The target is a bacterial tyrosine-type recombinase/integrase.

Target sequence: MKEDKRPVKSLTNTQIKKLLPASKPYQTLQIRILLVLGTGLRHGDIEASRISDIDFENSFVTTRSKKTRKSMGSRPVPIRIMEEVKKHVSVLDPKQERIFIDRFNRYRWDQIREILGLSDLKFHDLH

Starting minibinder sequence: MKNYLAKVFNGDKFIGFYGVDDIDSDGKEVTEEEAKEKISKAMSRYAKFNGLKNISLEFVFFDDFRDALKLIKKEPPSGFGADYDDEFVDEILN

Predicted complex (target, then binder):
């Protein structure tokens, strides 16, 4: 596996204002975007996160080791992002443990990126 | 690639758009019939969670994402998948 040392990309205000409306109807993609932007968690940590790792009352998310489930720390989640996460959770099967069970839709991400002129922005590069 | 969307209403009030992917968790293409079922189930759960009694759906499927985006931009702000304002964007950046 090639080591990836690419710098973390910072989005501008204008880019975020374009990105959020375009992803709005694709709920699982938008929630991924909001969580990465709001918490700074890496894409892999977001994909592994469980609903039980979210403290909706205090607006925090806890990251855990995949093997041991040992806490690796907690990150605050902006209140308005947590409101959107709560809406997302409300449409899930009650038995679902993870925040996301669908695949990250790279093709949808690529479509949005192309239309918005963000051609060099990979999802894993979001901070 | 398909753009499977529905307009979601509670009575006469537009609440927002809800969309599902055109591939499933196994990487298989989702048919239009499957998409309608997925959207309907999700919105039924949303309705129960929020105590909404008159949920209805208008399916608006597109082959071209640009057409979907035009429709999304045309509709008024909603509480479901809400538009983001300058204050919120500034909070994310700060």
């Amino acid at each position: 596996m090639k080591e990836d040392k690419r710098p973390v990309k910072s989005l501008t205000n204008t880019q975020i204002k374009k990105l959020l409306p375009a992803s709005k109807p694709y709920q699982t993609l938008q929630i991924r975007i909001l969580l990465v932007l709001g918490t700074g968690l890496r894409h892999g940590d977001i994909e592994a996160s469980r609903i039980s790792d979210i403290d909706f009352e205090n607006s925090f998310v806890t990251t855990r080791s995949k093997k041991t489930r040992k806490s690796m720390g907690s990150r605050p989640v902006p209140i308005r992002i947590m409101e959107e996460v709560k809406k997302h959770v409300s449409v899930l099967d009650p038995k679902q443990e993870r925040i996301f069970i669908d695949r990250f839709n790279r093709y949808r991400w690529d479509q949005i990126r192309e239309i918005l002129g963000l051609s060099d922005l990979k999802f894993h590069d979001l901070h | 690639m398909k753009n499977y969307l529905a307009k979601v209403f509670n009575g006469d009030k537009f609440i927002g758009f809800y969309g599902v992917d055109d591939i499933d968790s196994d990487g298989k293409e989702v048919t239009e019939e499957e998409a309608k079922e997925k959207i309907s189930k999700a919105m039924s759960r949303y309705a129960k969670f929020n105590g909404l009694k008159n949920i209805s759906l208008e399916f608006v499927f597109f082959d071209d994402f640009r057409d979907a985006l035009k429709l999304i931009k045309k509709e008024p702000p909603s509480g479901f998948g809400a538009d983001y304002d300058d204050e919120f964007v500034d909070e994310i950046l700060n």

Every structure and every change in binding described here is a computer prediction, not a measurement.

## Mutant 1

Problem: The starting binder is the first reference for comparison. What happens with phenylalanine in place of Ile72, glutamine in place of Gly81 and glutamate in place of Phe88? Ile72 touches target Pro25, loop residue Gly81 grazes the target, and Phe88 rests against target Leu34, Arg80 and Ile81.

Solution: The mutant ranks lower, so the reference stays. No reliable pose emerges. Putting a charge into Phe88's largely hydrophobic site is a plausible cause, but the three mutations cannot be separated.

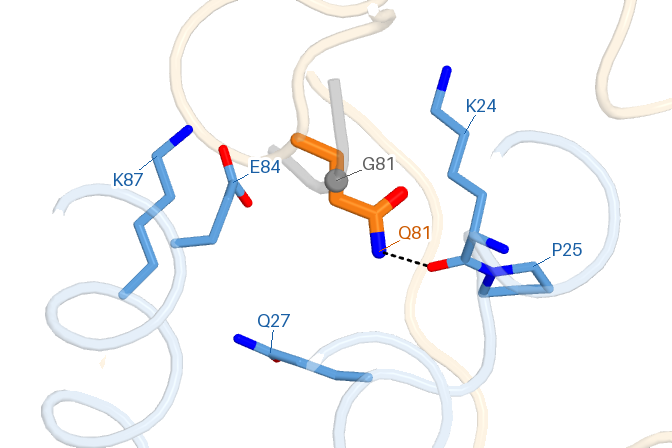
Glutamine in place of Gly81 near target Lys24, Gln27 and Glu84, with the old side chain gray, the new one orange and target residues blue. The close-ups each come from a single predicted structure, whose polar contacts are dashed; the text goes by what most predictions agree on, which may be fewer bonds.

## Mutant 2

Problem: In a binder loop, Tyr84 lies against target Leu20 and Leu34. How does phenylalanine in place of Tyr84 fare?

Solution: Predicted binding is about the same, and the reference is kept. The ring holds both leucines and adds target Gln30, suggesting that the hydroxyl is dispensable.

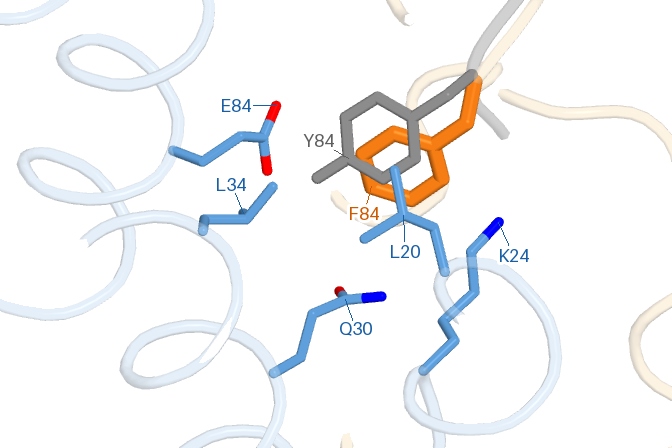
Phenylalanine in place of Tyr84, with target Leu20, Gln30 and Leu34.

## Mutant 3

Problem: What about alanine in place of Asp21, methionine in place of Tyr84 and isoleucine in place of Glu91? Asp21 hydrogen-bonds to target Asn105 but sits near target Asp102, a like charge. Tyr84 meets target Leu20 and Leu34, and Glu91 skims target Arg80.

Solution: This combination is predicted to bind more weakly and is dropped. Ala21 loses the hydrogen bond, while Met84 shifts off Leu34 toward target Lys17 and Pro21. These losses may outweigh Ile91's new contacts with target Pro78 and Arg80.

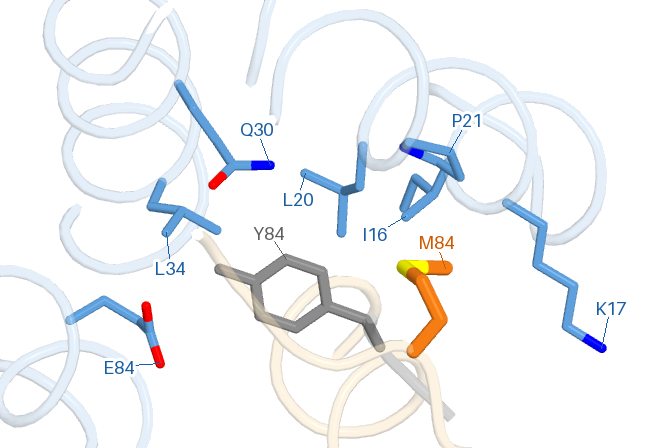
Methionine in place of Tyr84, with target Lys17, Leu20, Pro21 and Leu34.

## Mutant 4

Problem: On the binder's second strand, Tyr18 contacts target Gln27 and Val91. What does leucine in place of Tyr18 do?

Solution: It ranks lower, leaving the reference unchanged. Leucine only brushes Gln27 and misses Val91, so this short, branched side chain probably cannot span the two.

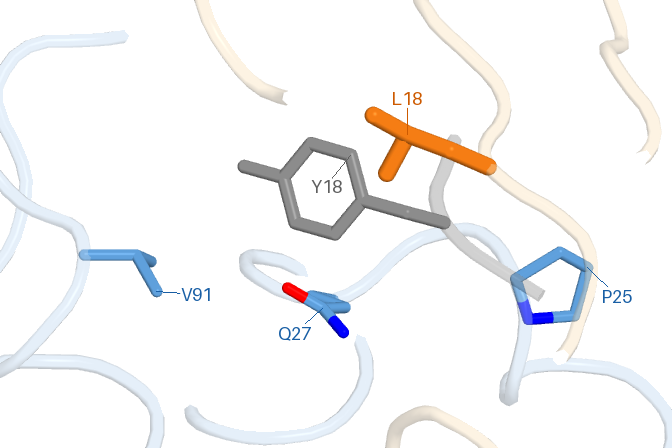
Leucine in place of Tyr18, with target Pro25, Gln27 and Val91.

## Mutant 5

Problem: What follows from asparagine in place of Asp26 and alanine in place of Val89? Asp26 grazes target Arg103, while Val89, in the binder's third helix, touches target Asn13, Ile16 and Lys17.

Solution: The mutant is predicted to bind more tightly and becomes the reference. Asn26 still only grazes Arg103, and Ala89 keeps just Ile16. Binder Tyr84 moves onto Ile16 and Lys17, perhaps using the freed space, though neither mutation is tested alone.

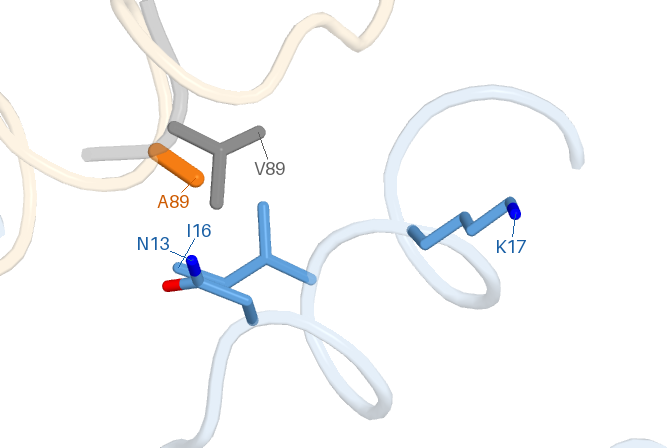
Alanine in place of Val89, with target Asn13, Ile16 and Lys17.

## Mutant 6

Problem: Ile92, in the same binder helix, leans on target Leu37. What is the effect of proline in place of Ile92?

Solution: Weaker binding is predicted, and the reference stands. Pro92 has no lasting target contact, and binder Ala89 and Leu93 leave target Ile16. Proline lacks the backbone NH needed for helical hydrogen bonding, so it probably distorts this helix.

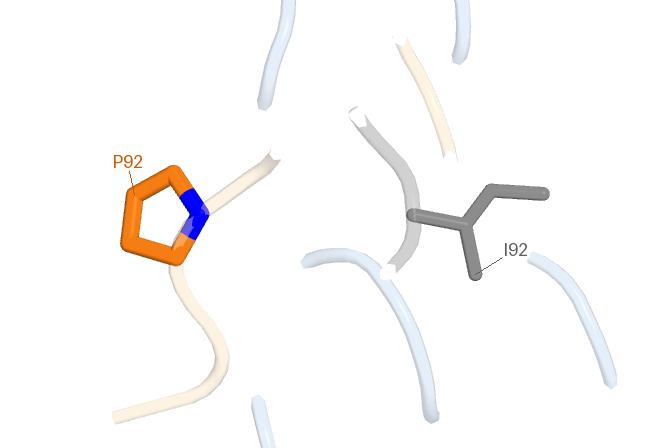
Proline in place of Ile92, with the old binder laid onto the new pose and no target residue close enough to draw.

## Mutant 7

Problem: How does the binder fare with phenylalanine in place of Arg45, asparagine in place of Phe49 and aspartate in place of Asn54? In its first helix, Arg45 lies along target Val91, Leu92 and Asp93, hydrogen-bonding to Val91's backbone and forming a salt bridge with Asp93. Phe49 touches target Ser90, and Asn54 has no stable contact.

Solution: This mutant ranks higher and is the new reference. Phe45 covers the same stretch plus target Pro94, Asn49 hydrogen-bonds to Ser90's backbone, and Asp54 stays uninvolved. Broader packing and the new bond may more than repay the lost salt bridge, but the credit belongs to the set.

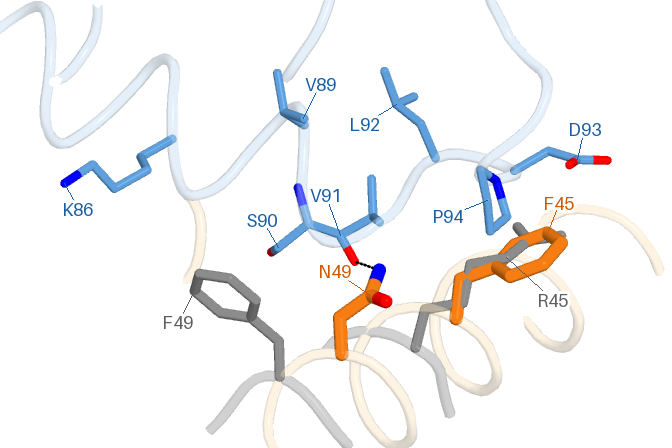
Phenylalanine in place of Arg45 and asparagine in place of Phe49, beside target Ser90 through Pro94.

## Mutant 8

Problem: Binder Phe45 now spans target Val91 through Pro94. What happens with leucine in place of Phe45?

Solution: The mutant is predicted to bind more weakly, so phenylalanine stays. Leucine reaches Val91 and Leu92 but not Asp93 or Pro94. The ring's breadth seems to matter beyond simple hydrophobicity.

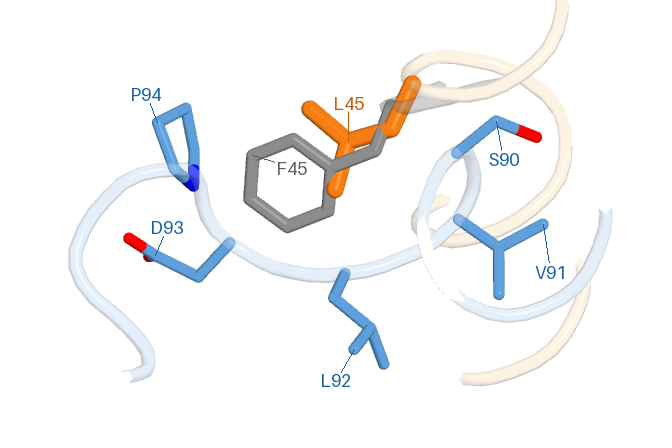
Leucine in place of Phe45, beside target Ser90 through Pro94.

## Mutant 9

Problem: Binder loop residue Phe80 hydrogen-bonds through its backbone to target Gln27. What does tyrosine in place of Phe80 bring?

Solution: It ranks lower and is set aside. Tyrosine hydrogen-bonds to Gln27 and touches target Val91, while binder Met43 loses Val91. The contacts do not clearly explain the decline.

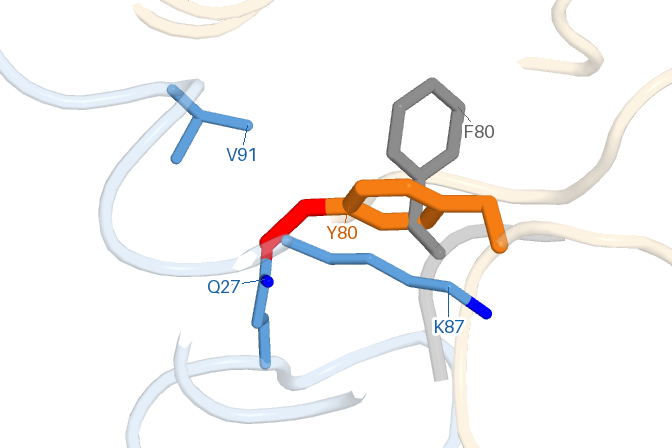
Tyrosine in place of Phe80, with target Gln27, Lys87 and Val91.

## Mutant 10

Problem: What results from aspartate in place of Gly81 and valine in place of Phe88? Gly81 lightly touches target Lys24 and its surroundings, and Phe88 sits among target Leu20, Leu34, Arg80 and Ile81.

Solution: Predicted binding is far weaker, and the reference holds. Val88 loses Leu34 and Ile81. Asp81 forms a salt bridge with Lys24, but binder Asp83 loses its own. An underfilled hydrophobic site and a disturbed loop could both contribute.

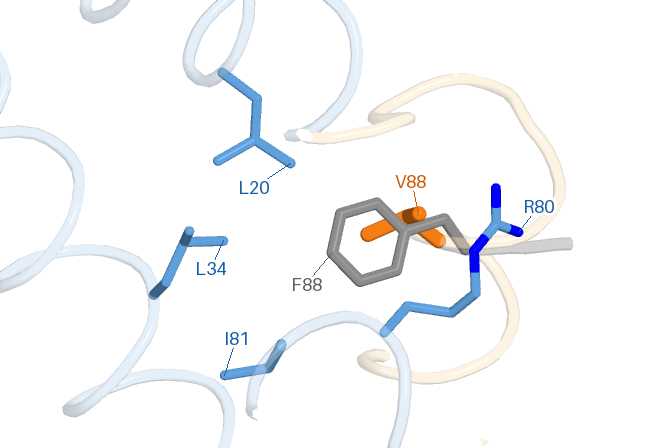
Valine in place of Phe88, with target Leu20, Leu34, Arg80 and Ile81.

## Mutant 11

Problem: What about arginine in place of Tyr18, glutamine in place of Arg66 and arginine in place of Gly79? Tyr18 spans target Gln27 and Val91, Arg66 rests on target Ile115, and Gly79's backbone hydrogen-bonds to target Lys87.

Solution: The mutant ranks far lower and is discarded. Arg18 keeps only Gln27, Gln66 scarcely reaches Ile115, and Arg79 loses the bond to Lys87, whose charge may repel it. Any of these could be responsible.

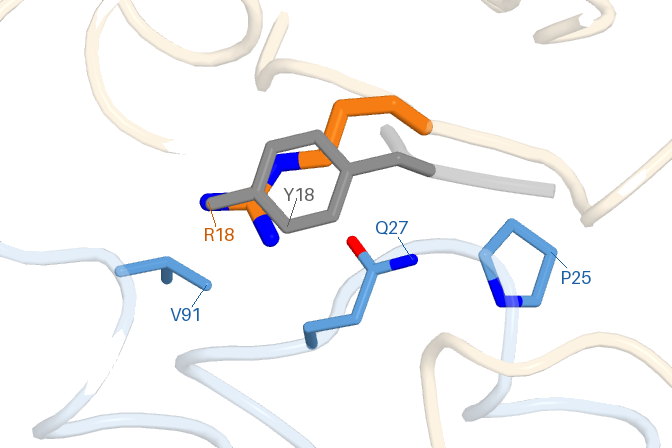
Arginine in place of Tyr18, with target Pro25, Gln27 and Val91.

## Mutant 12

Problem: How do glutamate in place of Asp83, leucine in place of Tyr84 and isoleucine in place of Glu91 fare? Asp83 forms a salt bridge with target Lys24. Tyr84 touches target Ile16, Lys17 and Leu20, and Glu91 skims target Pro78 and Arg80.

Solution: Together they are predicted to bind more weakly, so none is kept. The salt bridge disappears, Leu84 retains only Leu20, and Ile91 merely brushes Arg80. The loop likely fits less closely.

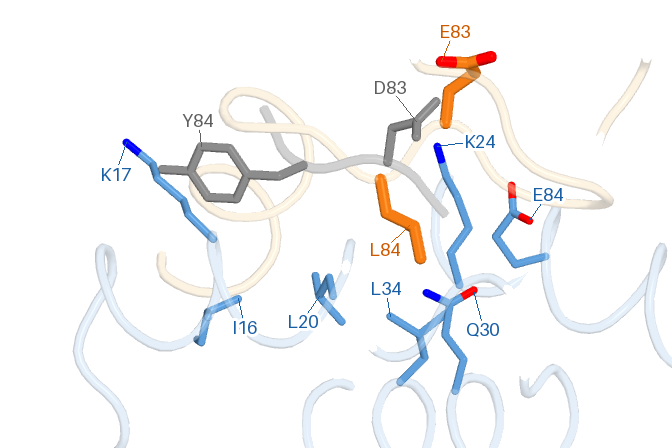
Leucine in place of Tyr84 and glutamate in place of Asp83, with target Ile16, Lys17, Leu20 and Lys24.

## Mutant 13

Problem: What happens with asparagine in place of Phe45 and asparagine in place of Gly81? Phe45 covers target Val91 through Pro94, while Gly81 has only glancing contacts.

Solution: The pair ranks below the reference, which stays. Asn45 hydrogen-bonds to Val91's backbone but, like leucine, misses Asp93 and Pro94. Asn81 meets target Lys24. Lost coverage is a likely cost, though replacing the flexible glycine may also hurt.

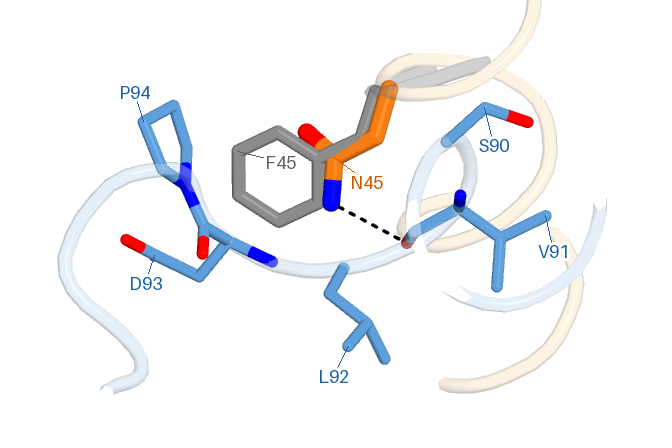
Asparagine in place of Phe45, beside target Ser90 through Pro94.

## Mutant 14

Problem: Binder Tyr18 still bridges target Gln27 and Val91. What is the effect of glutamate in place of Tyr18?

Solution: This mutant is predicted to bind far more weakly and is not kept. Glutamate makes only faint contact with either residue, and binder Met43 loses Val91. A charge beside this hydrophobic valine is probably costly to shield from water.

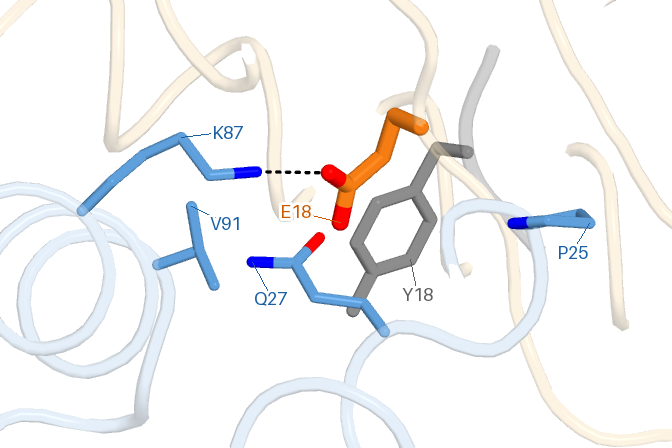
Glutamate in place of Tyr18, with target Gln27, Lys87 and Val91.

## Mutant 15

Problem: What follows from alanine in place of Phe80 and glutamate in place of Asp90? Phe80's backbone hydrogen-bonds to target Gln27, and Asp90 hydrogen-bonds to target Asn13.

Solution: The mutant ranks lower, and the reference remains. Both bonds vanish, as do backbone bonds from binder Gly79 and Ala82 to the target. Phe80 may help shape this loop, although its role is not isolated.

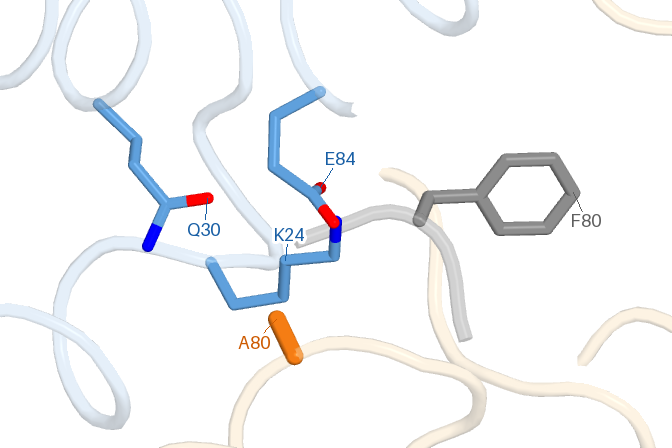
Alanine in place of Phe80, with target Lys24, Gln30 and Glu84 and the old binder laid onto the new pose.

## Mutant 16

Problem: On the binder's first strand, Asn3 hydrogen-bonds to target Tyr26 and Arg108. What does alanine in place of Asn3 do?

Solution: Tighter binding is predicted, making this the reference. Alanine gives up both bonds, but binder Met1 settles against target Tyr26, Ile112 and Ile115, and binder Asp21 no longer sits close to the like-charged target Asp102. The smaller residue apparently lets the chain's start find better hydrophobic packing.

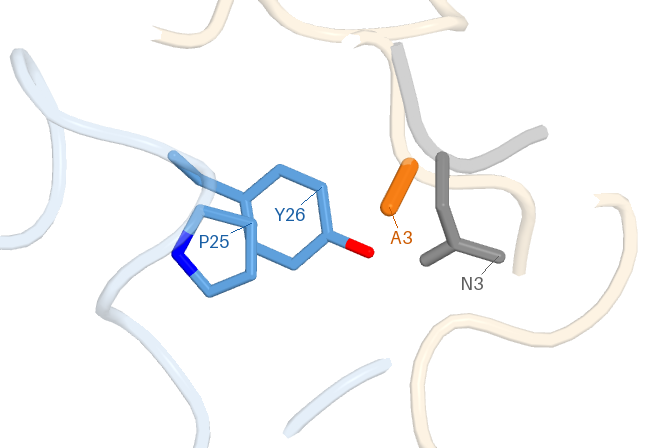
Alanine in place of Asn3, with target Pro25 and Tyr26 and the old binder laid onto the new pose.

## Mutant 17

Problem: What about glutamine in place of Tyr18, tyrosine in place of Phe65 and serine in place of Ala82? Tyr18 touches target Gln27 and Val91, and Phe65 touches target Tyr26 and Ile115. Ala82's backbone hydrogen-bonds to target Lys24 and Glu84.

Solution: The mutant ranks about level, so the reference stays. Tyr65 keeps only Ile115, and Ser82 loses both bonds. Gln18 hydrogen-bonds to Gln27 and still reaches Val91, so an uncharged residue spanning both may stand in for the ring.

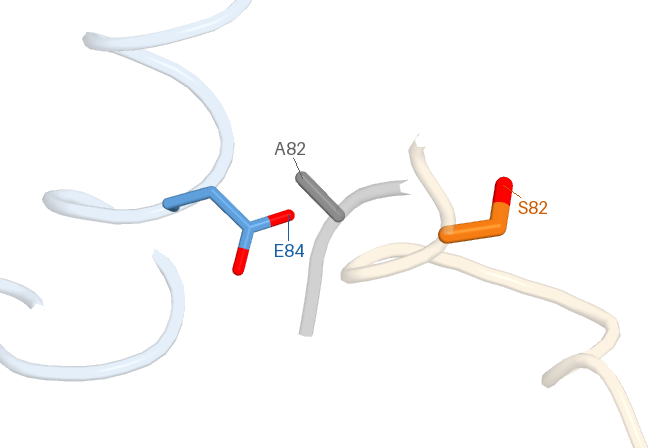
Serine in place of Ala82, with target Glu84.

## Mutant 18

Problem: In the binder's second helix, Phe65 contacts target Tyr26 and Ile115. How does tyrosine in place of Phe65 fare alone?

Solution: Predicted binding is essentially unchanged, and the reference is retained. The ring leaves Tyr26 but holds Ile115, which suggests that either aromatic residue serves.

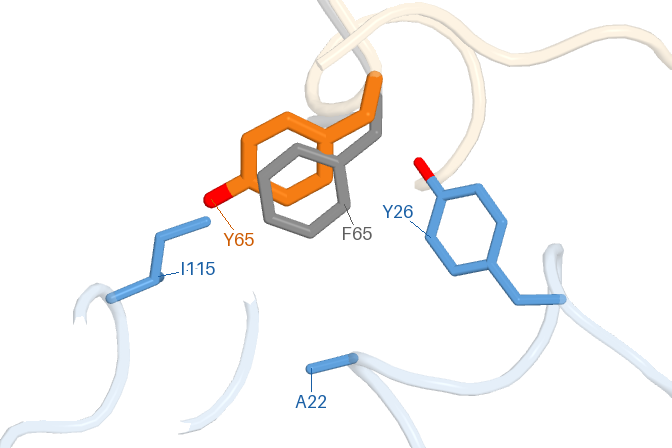
Tyrosine in place of Phe65, with target Ala22, Tyr26 and Ile115.

## Mutant 19

Problem: What happens with glutamine in place of Tyr18, tyrosine in place of Phe65 and aspartate in place of Gly79? Tyr18 meets target Gln27 and Val91, Phe65 meets target Tyr26 and Ile115, and Gly79's backbone bonds to target Lys87.

Solution: It ranks about the same and is not adopted. Gln18 again spans its two partners, and Tyr65 holds Ile115. Asp79 loses the Lys87 bond, which appears expendable or offset here.

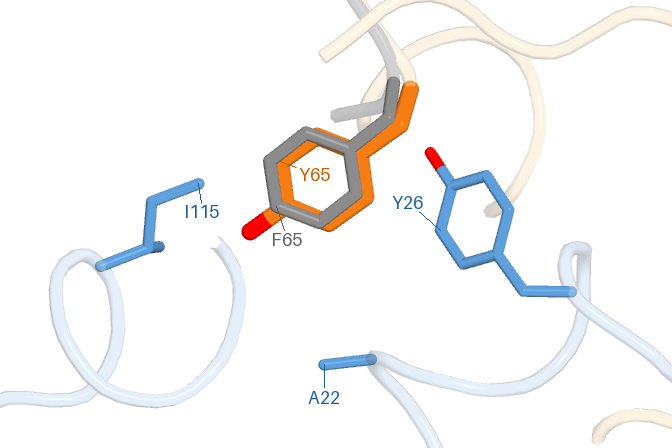
Tyrosine in place of Phe65 in this triple mutant, with target Ala22, Tyr26 and Ile115.

## What the predictions favor

The best design is mutant 16, which also carries the mutations of mutants 5 and 7. It ranks far higher than the start, and its interface is predicted with confidence.

Final sequence: MKAYLAKVFNGDKFIGFYGVDDIDSNGKEVTEEEAKEKISKAMSFYAKNNGLKDISLEFVFFDDFRDALKLIKKEPPSGFGADYDDEFADEILN

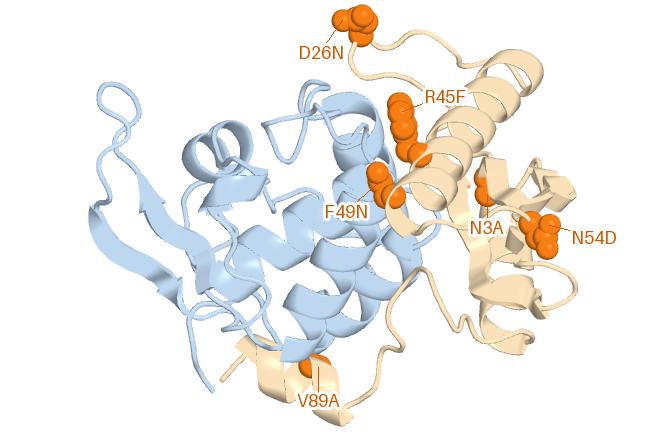
The final complex, with the target pale blue, the binder pale orange and side chains that differ from the start as orange spheres.

Around target Ser90 through Pro94, the predictions favor a broad ring at binder position 45, accompanied by Asn49 bonding to the target backbone. Binder position 18 needs an uncharged side chain that reaches target Gln27 and Val91: tyrosine or, in the combinations tried, glutamine.

The target's hydrophobic patch of Ile16, Leu20, Leu34, Leu37 and Ile81 appears to want bulky binder residues: an aromatic ring at 84, Phe88 and Ile92. At target Ile115, either phenylalanine or tyrosine suits binder position 65. A small residue is favored at binder position 3, and possibly at 89, seemingly because it lets neighbors pack.

In the binder, avoid leucine or glutamate at 18, smaller residues at 45, tyrosine at 80 and proline at 92. Every mutant replacing Gly81 or Phe88 also ranks lower, though always alongside other mutations, so the predictions favor keeping both.